# Tuning an antibody against a cysteine methyltransferase

The target was a cysteine methyltransferase from Sphingobacteriales.

Target sequence: MPKESPNLAKDFYTIVYEIVEQIPFGRVTTYGAIANAIGSKKSSRLVGIAMNHSHEIAPNLPAHRVVNRSGILTGQHHFLGEKSMIKLLTDEGLTIENNHVQQFEHIFWDPLNEL

Starting antibody Fv, numbered sequentially along each chain: VH: EVQLQESGPSLVKPSQTLSLTCSVTGDSITSDEWSWIRKFPGNKLEYMGYIDYDGDTFYHPSLKSRISITRDTSKNQYYLQLNSVTTEDTATYYCAREVGDYWGQGTSVTVSS VL: DIVLTQSPATLSVTPGDSVSLSCRASQSVLLNLHWYQQKSHESPRLLIKYAFVRDSGIPSRFSGSGSGTDFTLSINSVETEDFGMYFCQQNKVDLETFGGGTKLEIK

Predicted starting complex, target first:
């Protein structure tokens, strides 16, 4: 049976948001790791698009816990609420320097292996 | 704004090496994947390969024995080298960012004696 | 190789008509299917990425749908600047491939 439906875009966004909801406090993951866990490694940019829409569609999602493959806060400009992406992460005990999450290897959460 | 521009010879003799340069401005070549694509007479597009943000490459299997894609991060350029060309390599060559949101203007290369 | 078959090869229409262009993949490419326009002597222009996401600056008359193996590019009310070649492309795998194209021409 094909796993894709006529509304695959909505299903894709839903799966992304379900994974993001599971990112533990004080941990981060990447757009690519989420894409890989969904079985679509080449869709990391589509994960990014879904995350950008999360601020409208799912405003309570821990979107601040998703960073790029180098630990850079590339989604920061979409955080228009009371707390910046940096503030949200530092409130969880993470250190941010020059838009980079410090000790990234130690706090990285891989949904493929840890979900 | 990201801009890509191809440069290199427009005429290459059979059995020689075609060398092209893609110059990138507005983005660092270490931040994305960068590809070479060619369009043959008759409007057929062929993906030739890419170089990724780590410098790892992928090459079309039919070209693997004679293609090389390299980069110079200090110049923000990446390169195509295609060895042992024949008239079948006559095409317009494009550099592009993955997923094709930015393309160079294309450079027409003719392989002829 | 993942083969992309575009149909029809040529589509002749009058400005103001609405049209649909087909791209069929030989195996599932999920949402990793992208649509380009290429006019004579120009570089390809990305229209739709990931089957349904319109690229920045692309008019709303362009839309994409489909997933897996069957994809459609729709153009509502074709304008004179829309005539040209249309290509689909998959990047589900490293060996990316393009369809053979559909020529959209004035009737």

All structures and changes in binding here were computed predictions, not measurements.

## The heavy and light loops around Arg69 and Ser40

We began with heavy D54W, and binding was predicted to go down sharply. Heavy Asp54, in CDR-H2, had only grazed target Arg69, yet with tryptophan there no reliable pose emerged. Trading a small acid for a bulky ring beside an arginine may have cost both charge attraction and fit.

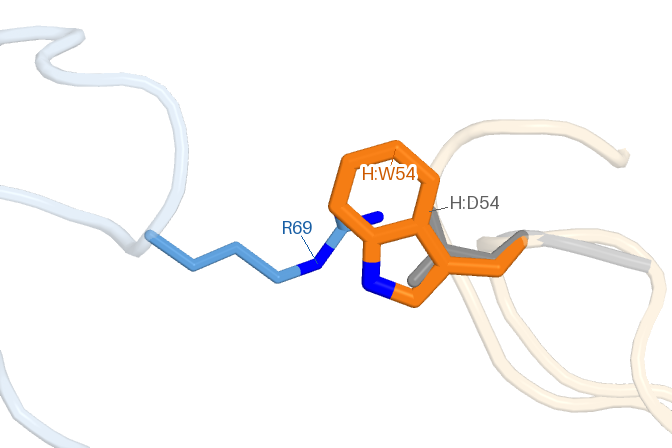
Heavy D54W overlaid on the earlier pose near target Arg69, with the old side chain gray, the new one orange and target residues blue. Throughout, dashed lines are the polar contacts of just the one model drawn; some don't hold up in repeat predictions, and the text doesn't count them.

For the light L30F/N91T variant, predicted affinity declined steeply. Light Leu30 had brushed target Leu8, Gly39 and Ser40, and light Asn91 had brushed target Lys42. The variant could not be placed with confidence, and such faint contacts did not explain why.

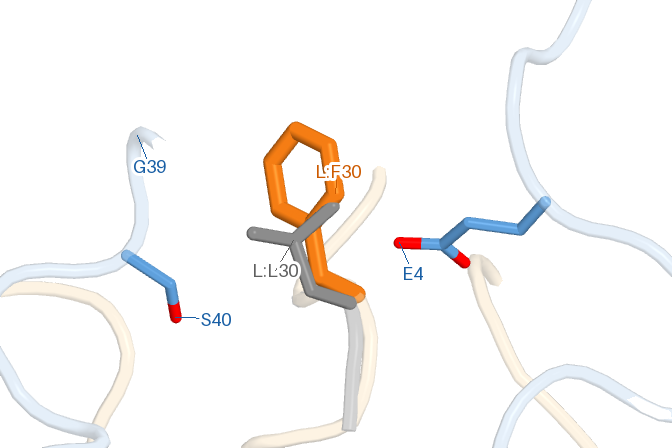
Light L30F on the earlier pose, with target Glu4, Gly39 and Ser40.

Next, heavy Y53H with light F52L: probable impairment, and a large one. Heavy Tyr53 had rested against target Arg69, and light Phe52 against target Ala9. Both replacements were smaller and may have covered less surface, but no dependable pose remained and the two effects could not be separated.

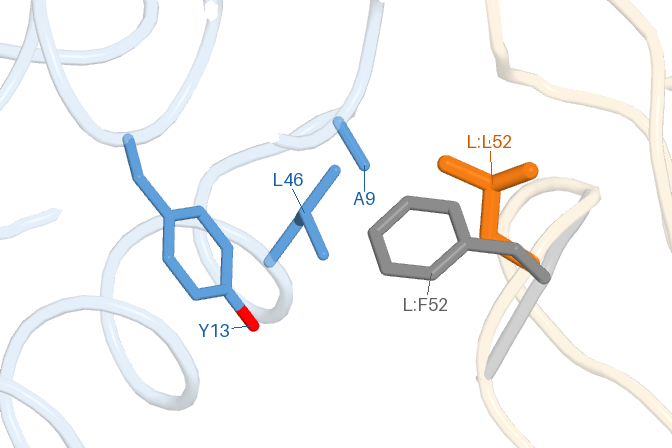
Light F52L on the earlier pose, with target Ala9, Tyr13 and Leu46.

The computed call for heavy Y53W alone was a major loss. Aromatic rings often stack well on arginine, but this complex never settled into a clear arrangement. Perhaps the site beside target Arg69 needed tyrosine's particular shape or its hydroxyl.

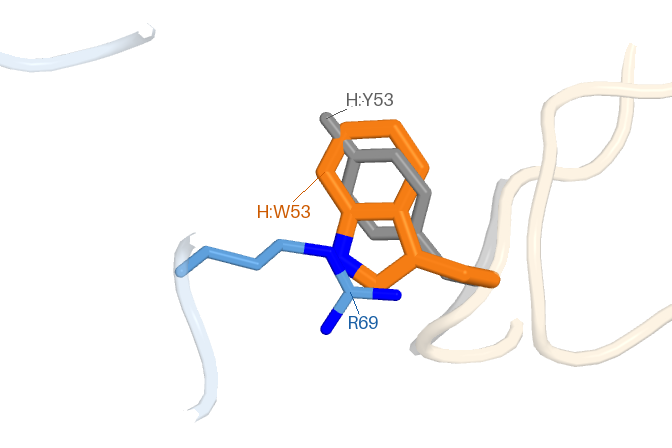
Heavy Y53W on the earlier pose, beside target Arg69.

## The third loops, facing Arg45 and Lys42

With heavy V99W and light K92D applied together, binding was predicted to go up. In CDR-H3, heavy Val99 had scarcely reached target Arg45, whereas tryptophan packed against it. In CDR-L3, light position 92 stayed at the fringe of target Lys42, but swapping lysine for aspartate plausibly relieved repulsion. Light Asn32 lost its hydrogen bond to the Lys42 backbone. Neither substitution could take the credit alone, and the pair became the working design.

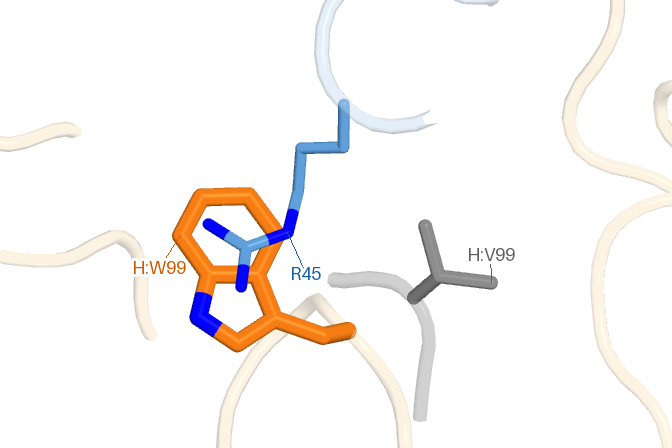
Heavy V99W beside target Arg45.

For the heavy D101E variant, predicted affinity held steady. Heavy Asp101 had made no lasting target contact, and the longer glutamate just reached target Arg45. Meanwhile target Arg69 lost a hydrogen bond from heavy Tyr53 and a salt bridge from heavy Asp54. We kept the aspartate.

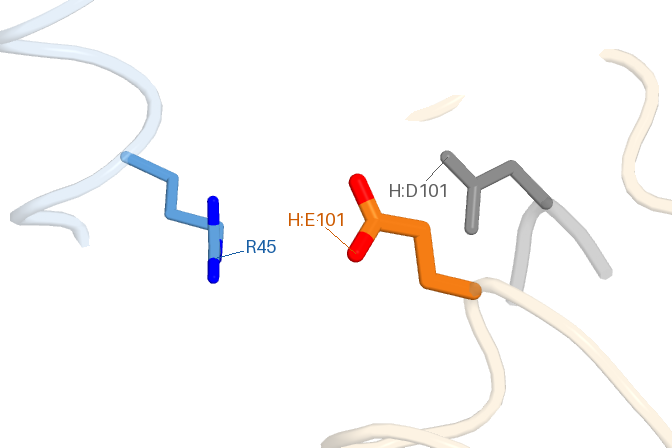
Heavy D101E beside target Arg45.

Then light V93L/D94M: probable severe impairment. Light Val93 had only skimmed target Lys42, but light Asp94 had formed a salt bridge with it, which methionine cannot do. That was a likely reason no convincing pose survived, although the leucine may have contributed.

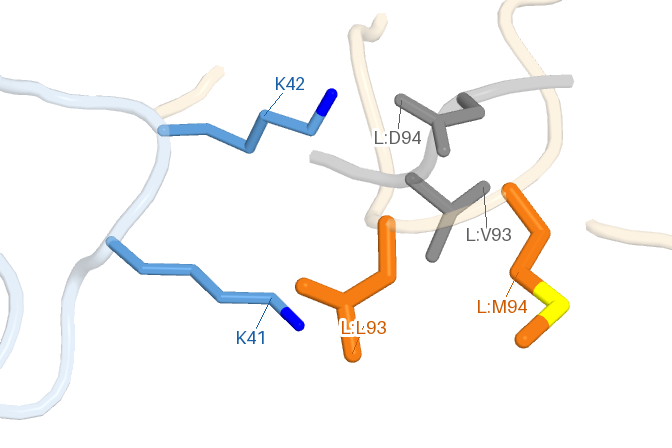
Light V93L/D94M on the earlier pose, with target Lys41 and Lys42.

The computed call for light D92N was no real change. Asparagine, like aspartate, made only glancing contact with target Lys42, and heavy Tyr53 lost its hydrogen bond to target Arg69. A negative charge at light 92 therefore seemed dispensable; if this position had helped earlier, removing the lysine was the likelier reason. Light Asp92 stayed.

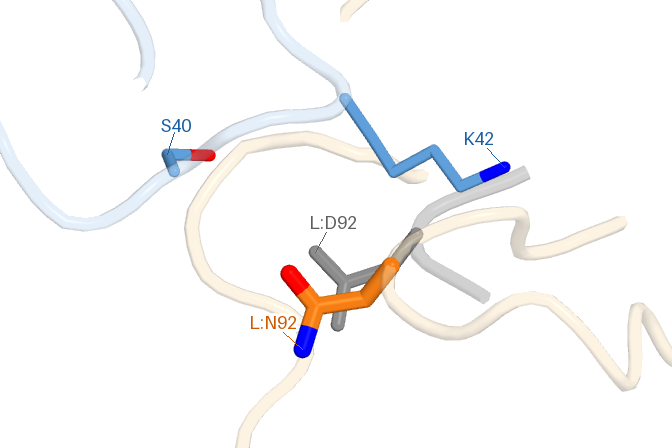
Light D92N near target Ser40 and Lys42.

## The light chain against the target helices

When light N32D/Y50E was applied, binding was predicted to fall a long way. Light Asn32 had packed on target Lys42 and hydrogen-bonded to Ser43, while light Tyr50 had lain across target Arg45 and Leu46. Adding acids near basic residues might sound attractive, but no trustworthy pose resulted. Losing an amide's hydrogen-bond donor, or a ring over a leucine, probably outweighed any charge benefit.

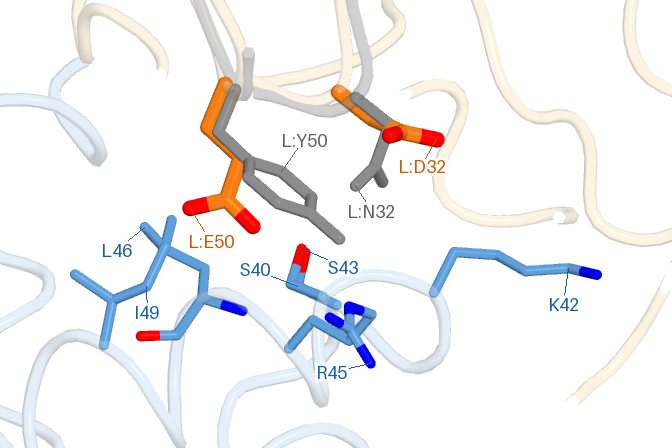
Light N32D/Y50E on the earlier pose, with target Ser40, Lys42, Ser43, Arg45, Leu46 and Ile49.

For the light L31I variant, predicted affinity dropped drastically. Light Leu31, in CDR-L1, had nestled against target Leu8, Phe12 and Leu46, a hydrophobic patch on the helices. Isoleucine is just as greasy but branches closer to the backbone, and it yielded no credible pose. Shape apparently mattered here as well as hydrophobicity.

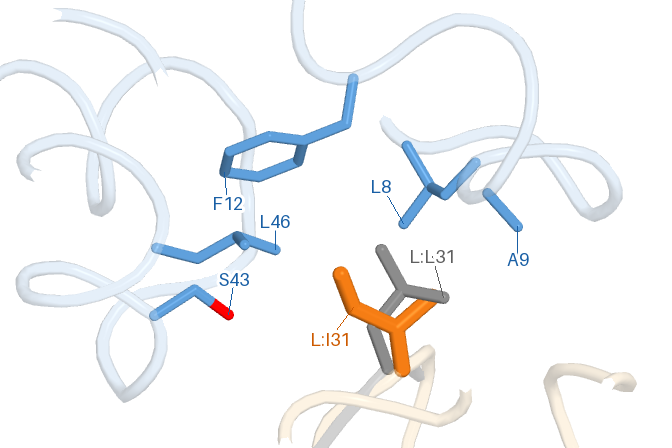
Light L31I on the earlier pose, with target Leu8, Ala9, Phe12, Ser43 and Leu46.

## Around the helix bearing Arg45 and Ile49

Heavy W99F against this target: a probable wash. Phenylalanine packed on target Arg45 as tryptophan had, suggesting that the larger ring was unnecessary. The hydrogen bond from heavy Tyr53 to target Arg69 dropped out again. We retained tryptophan.

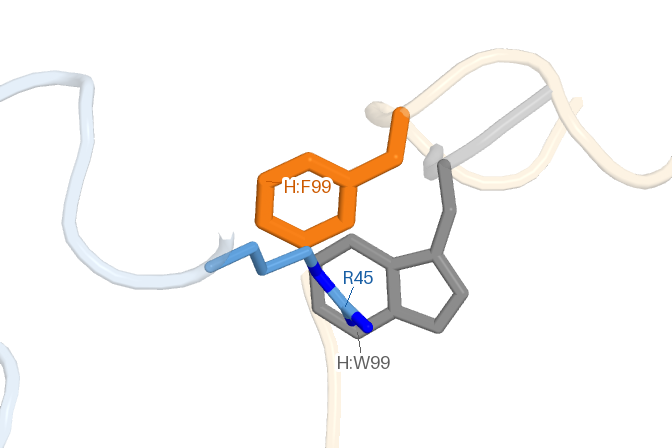
Heavy W99F beside target Arg45.

The computed call for light V93T was essentially no change. Valine and the similarly shaped threonine both only skirted target Lys42, so this edge position seemed indifferent to an added hydroxyl. The working design kept valine.

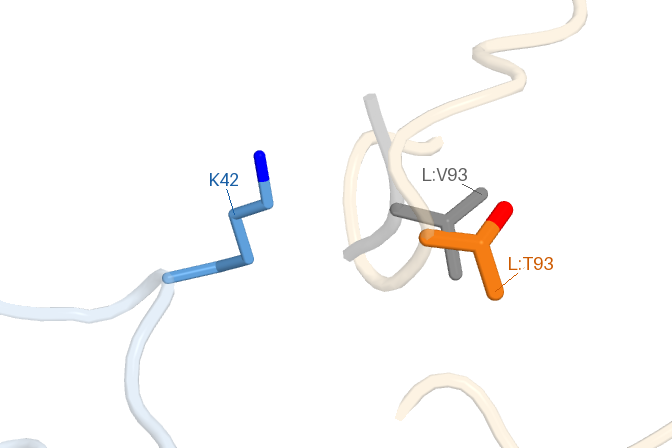
Light V93T beside target Lys42.

With light K49T applied, binding was predicted to rise. Light Lys49, a framework residue, had brushed target Ile49, and threonine made no persistent contact at all. Its neighbor, light Tyr50, however, gained a hydrogen bond to the backbone of target Lys42 and packing on Ser43, while heavy Tyr53 lost its hydrogen bond to target Arg69. Removing a long, positive side chain near a basic surface may have let the tyrosine settle better. This substitution joined the working design.

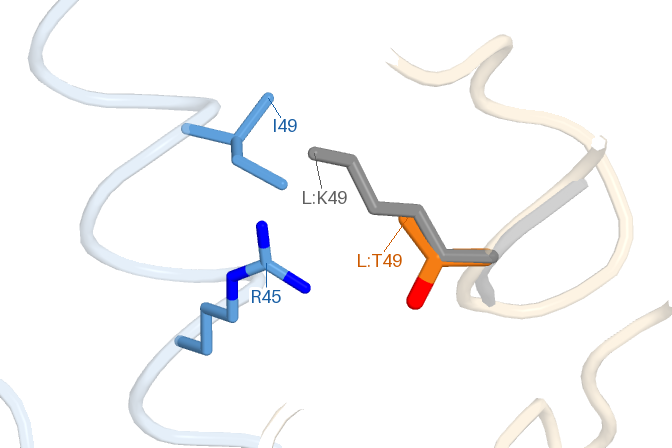
Light K49T near target Arg45 and Ile49.

## The polar contacts at Ser43, Arg45 and Arg69

For heavy Y53Q combined with light N32W, predicted affinity declined dramatically. Glutamine removed the ring that had lain on target Arg69, and tryptophan replaced the small amide bonded to target Ser43. Either could explain the absence of a well-defined pose.

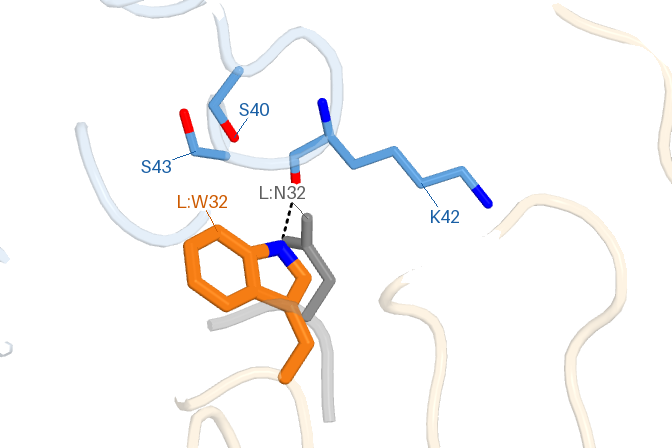
Light N32W with target Ser40, Lys42 and Ser43.

Heavy W99D on the target: probably a wash. Aspartate still packed against target Arg45, and light Asn32 gained a hydrogen bond to target Ser40. So heavy 99 did not need an aromatic ring; an acid's attraction to arginine may have made up for the lost surface. The working design kept tryptophan.

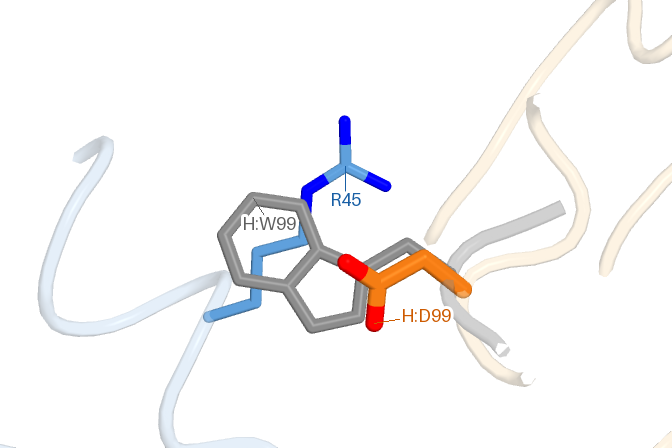
Heavy W99D beside target Arg45.

## The interface as a whole

The best design carried heavy V99W and light K49T/K92D. It was predicted to bind far better than the starting antibody, with moderate confidence in the modelled interface.

Its sequence: VH: EVQLQESGPSLVKPSQTLSLTCSVTGDSITSDEWSWIRKFPGNKLEYMGYIDYDGDTFYHPSLKSRISITRDTSKNQYYLQLNSVTTEDTATYYCAREWGDYWGQGTSVTVSS VL: DIVLTQSPATLSVTPGDSVSLSCRASQSVLLNLHWYQQKSHESPRLLITYAFVRDSGIPSRFSGSGSGTDFTLSINSVETEDFGMYFCQQNDVDLETFGGGTKLEIK

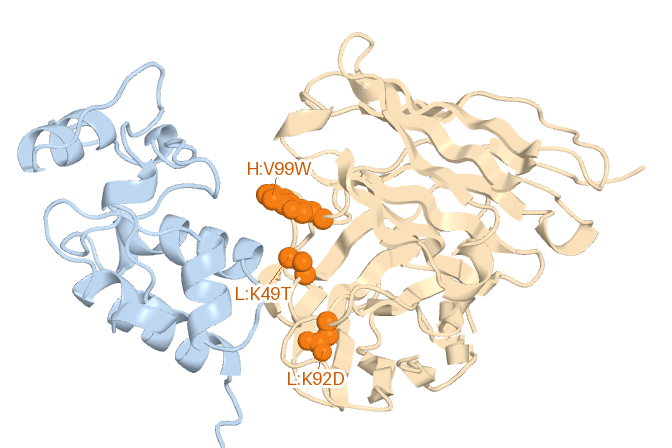
The final complex, with the target pale blue, the binder pale orange and the side chains that differ from the start as orange spheres.

So what does this target want? The predictions favored closely fitted hydrophobic side chains on its helices: light Leu31 against target Leu8 and Phe12, light Phe52 against Ala9 and Tyr13, and light Tyr50 across Ser43, Arg45 and Leu46. They also favored keeping a small amide, light Asn32, bonded to target Ser43. Of these positions, only light 31 was tested alone, and even isoleucine was disfavored there.

The target's basic residues were met by acids and rings. In the final model, light Asp94 formed a salt bridge with Lys42, heavy Asp101 with Arg45 and heavy Asp54 with Arg69. Heavy Tyr53 packed on Arg69, though its hydrogen bond appeared expendable. There was latitude at heavy 99, where tryptophan, phenylalanine and aspartate fared alike, and for the conservative swaps tried at heavy 101 and light 92 and 93.

The predictions argued against tryptophan at heavy 53 or 54, against lysine at light 49 and possibly 92, and against giving up established packing or hydrogen bonds merely to add negative charge.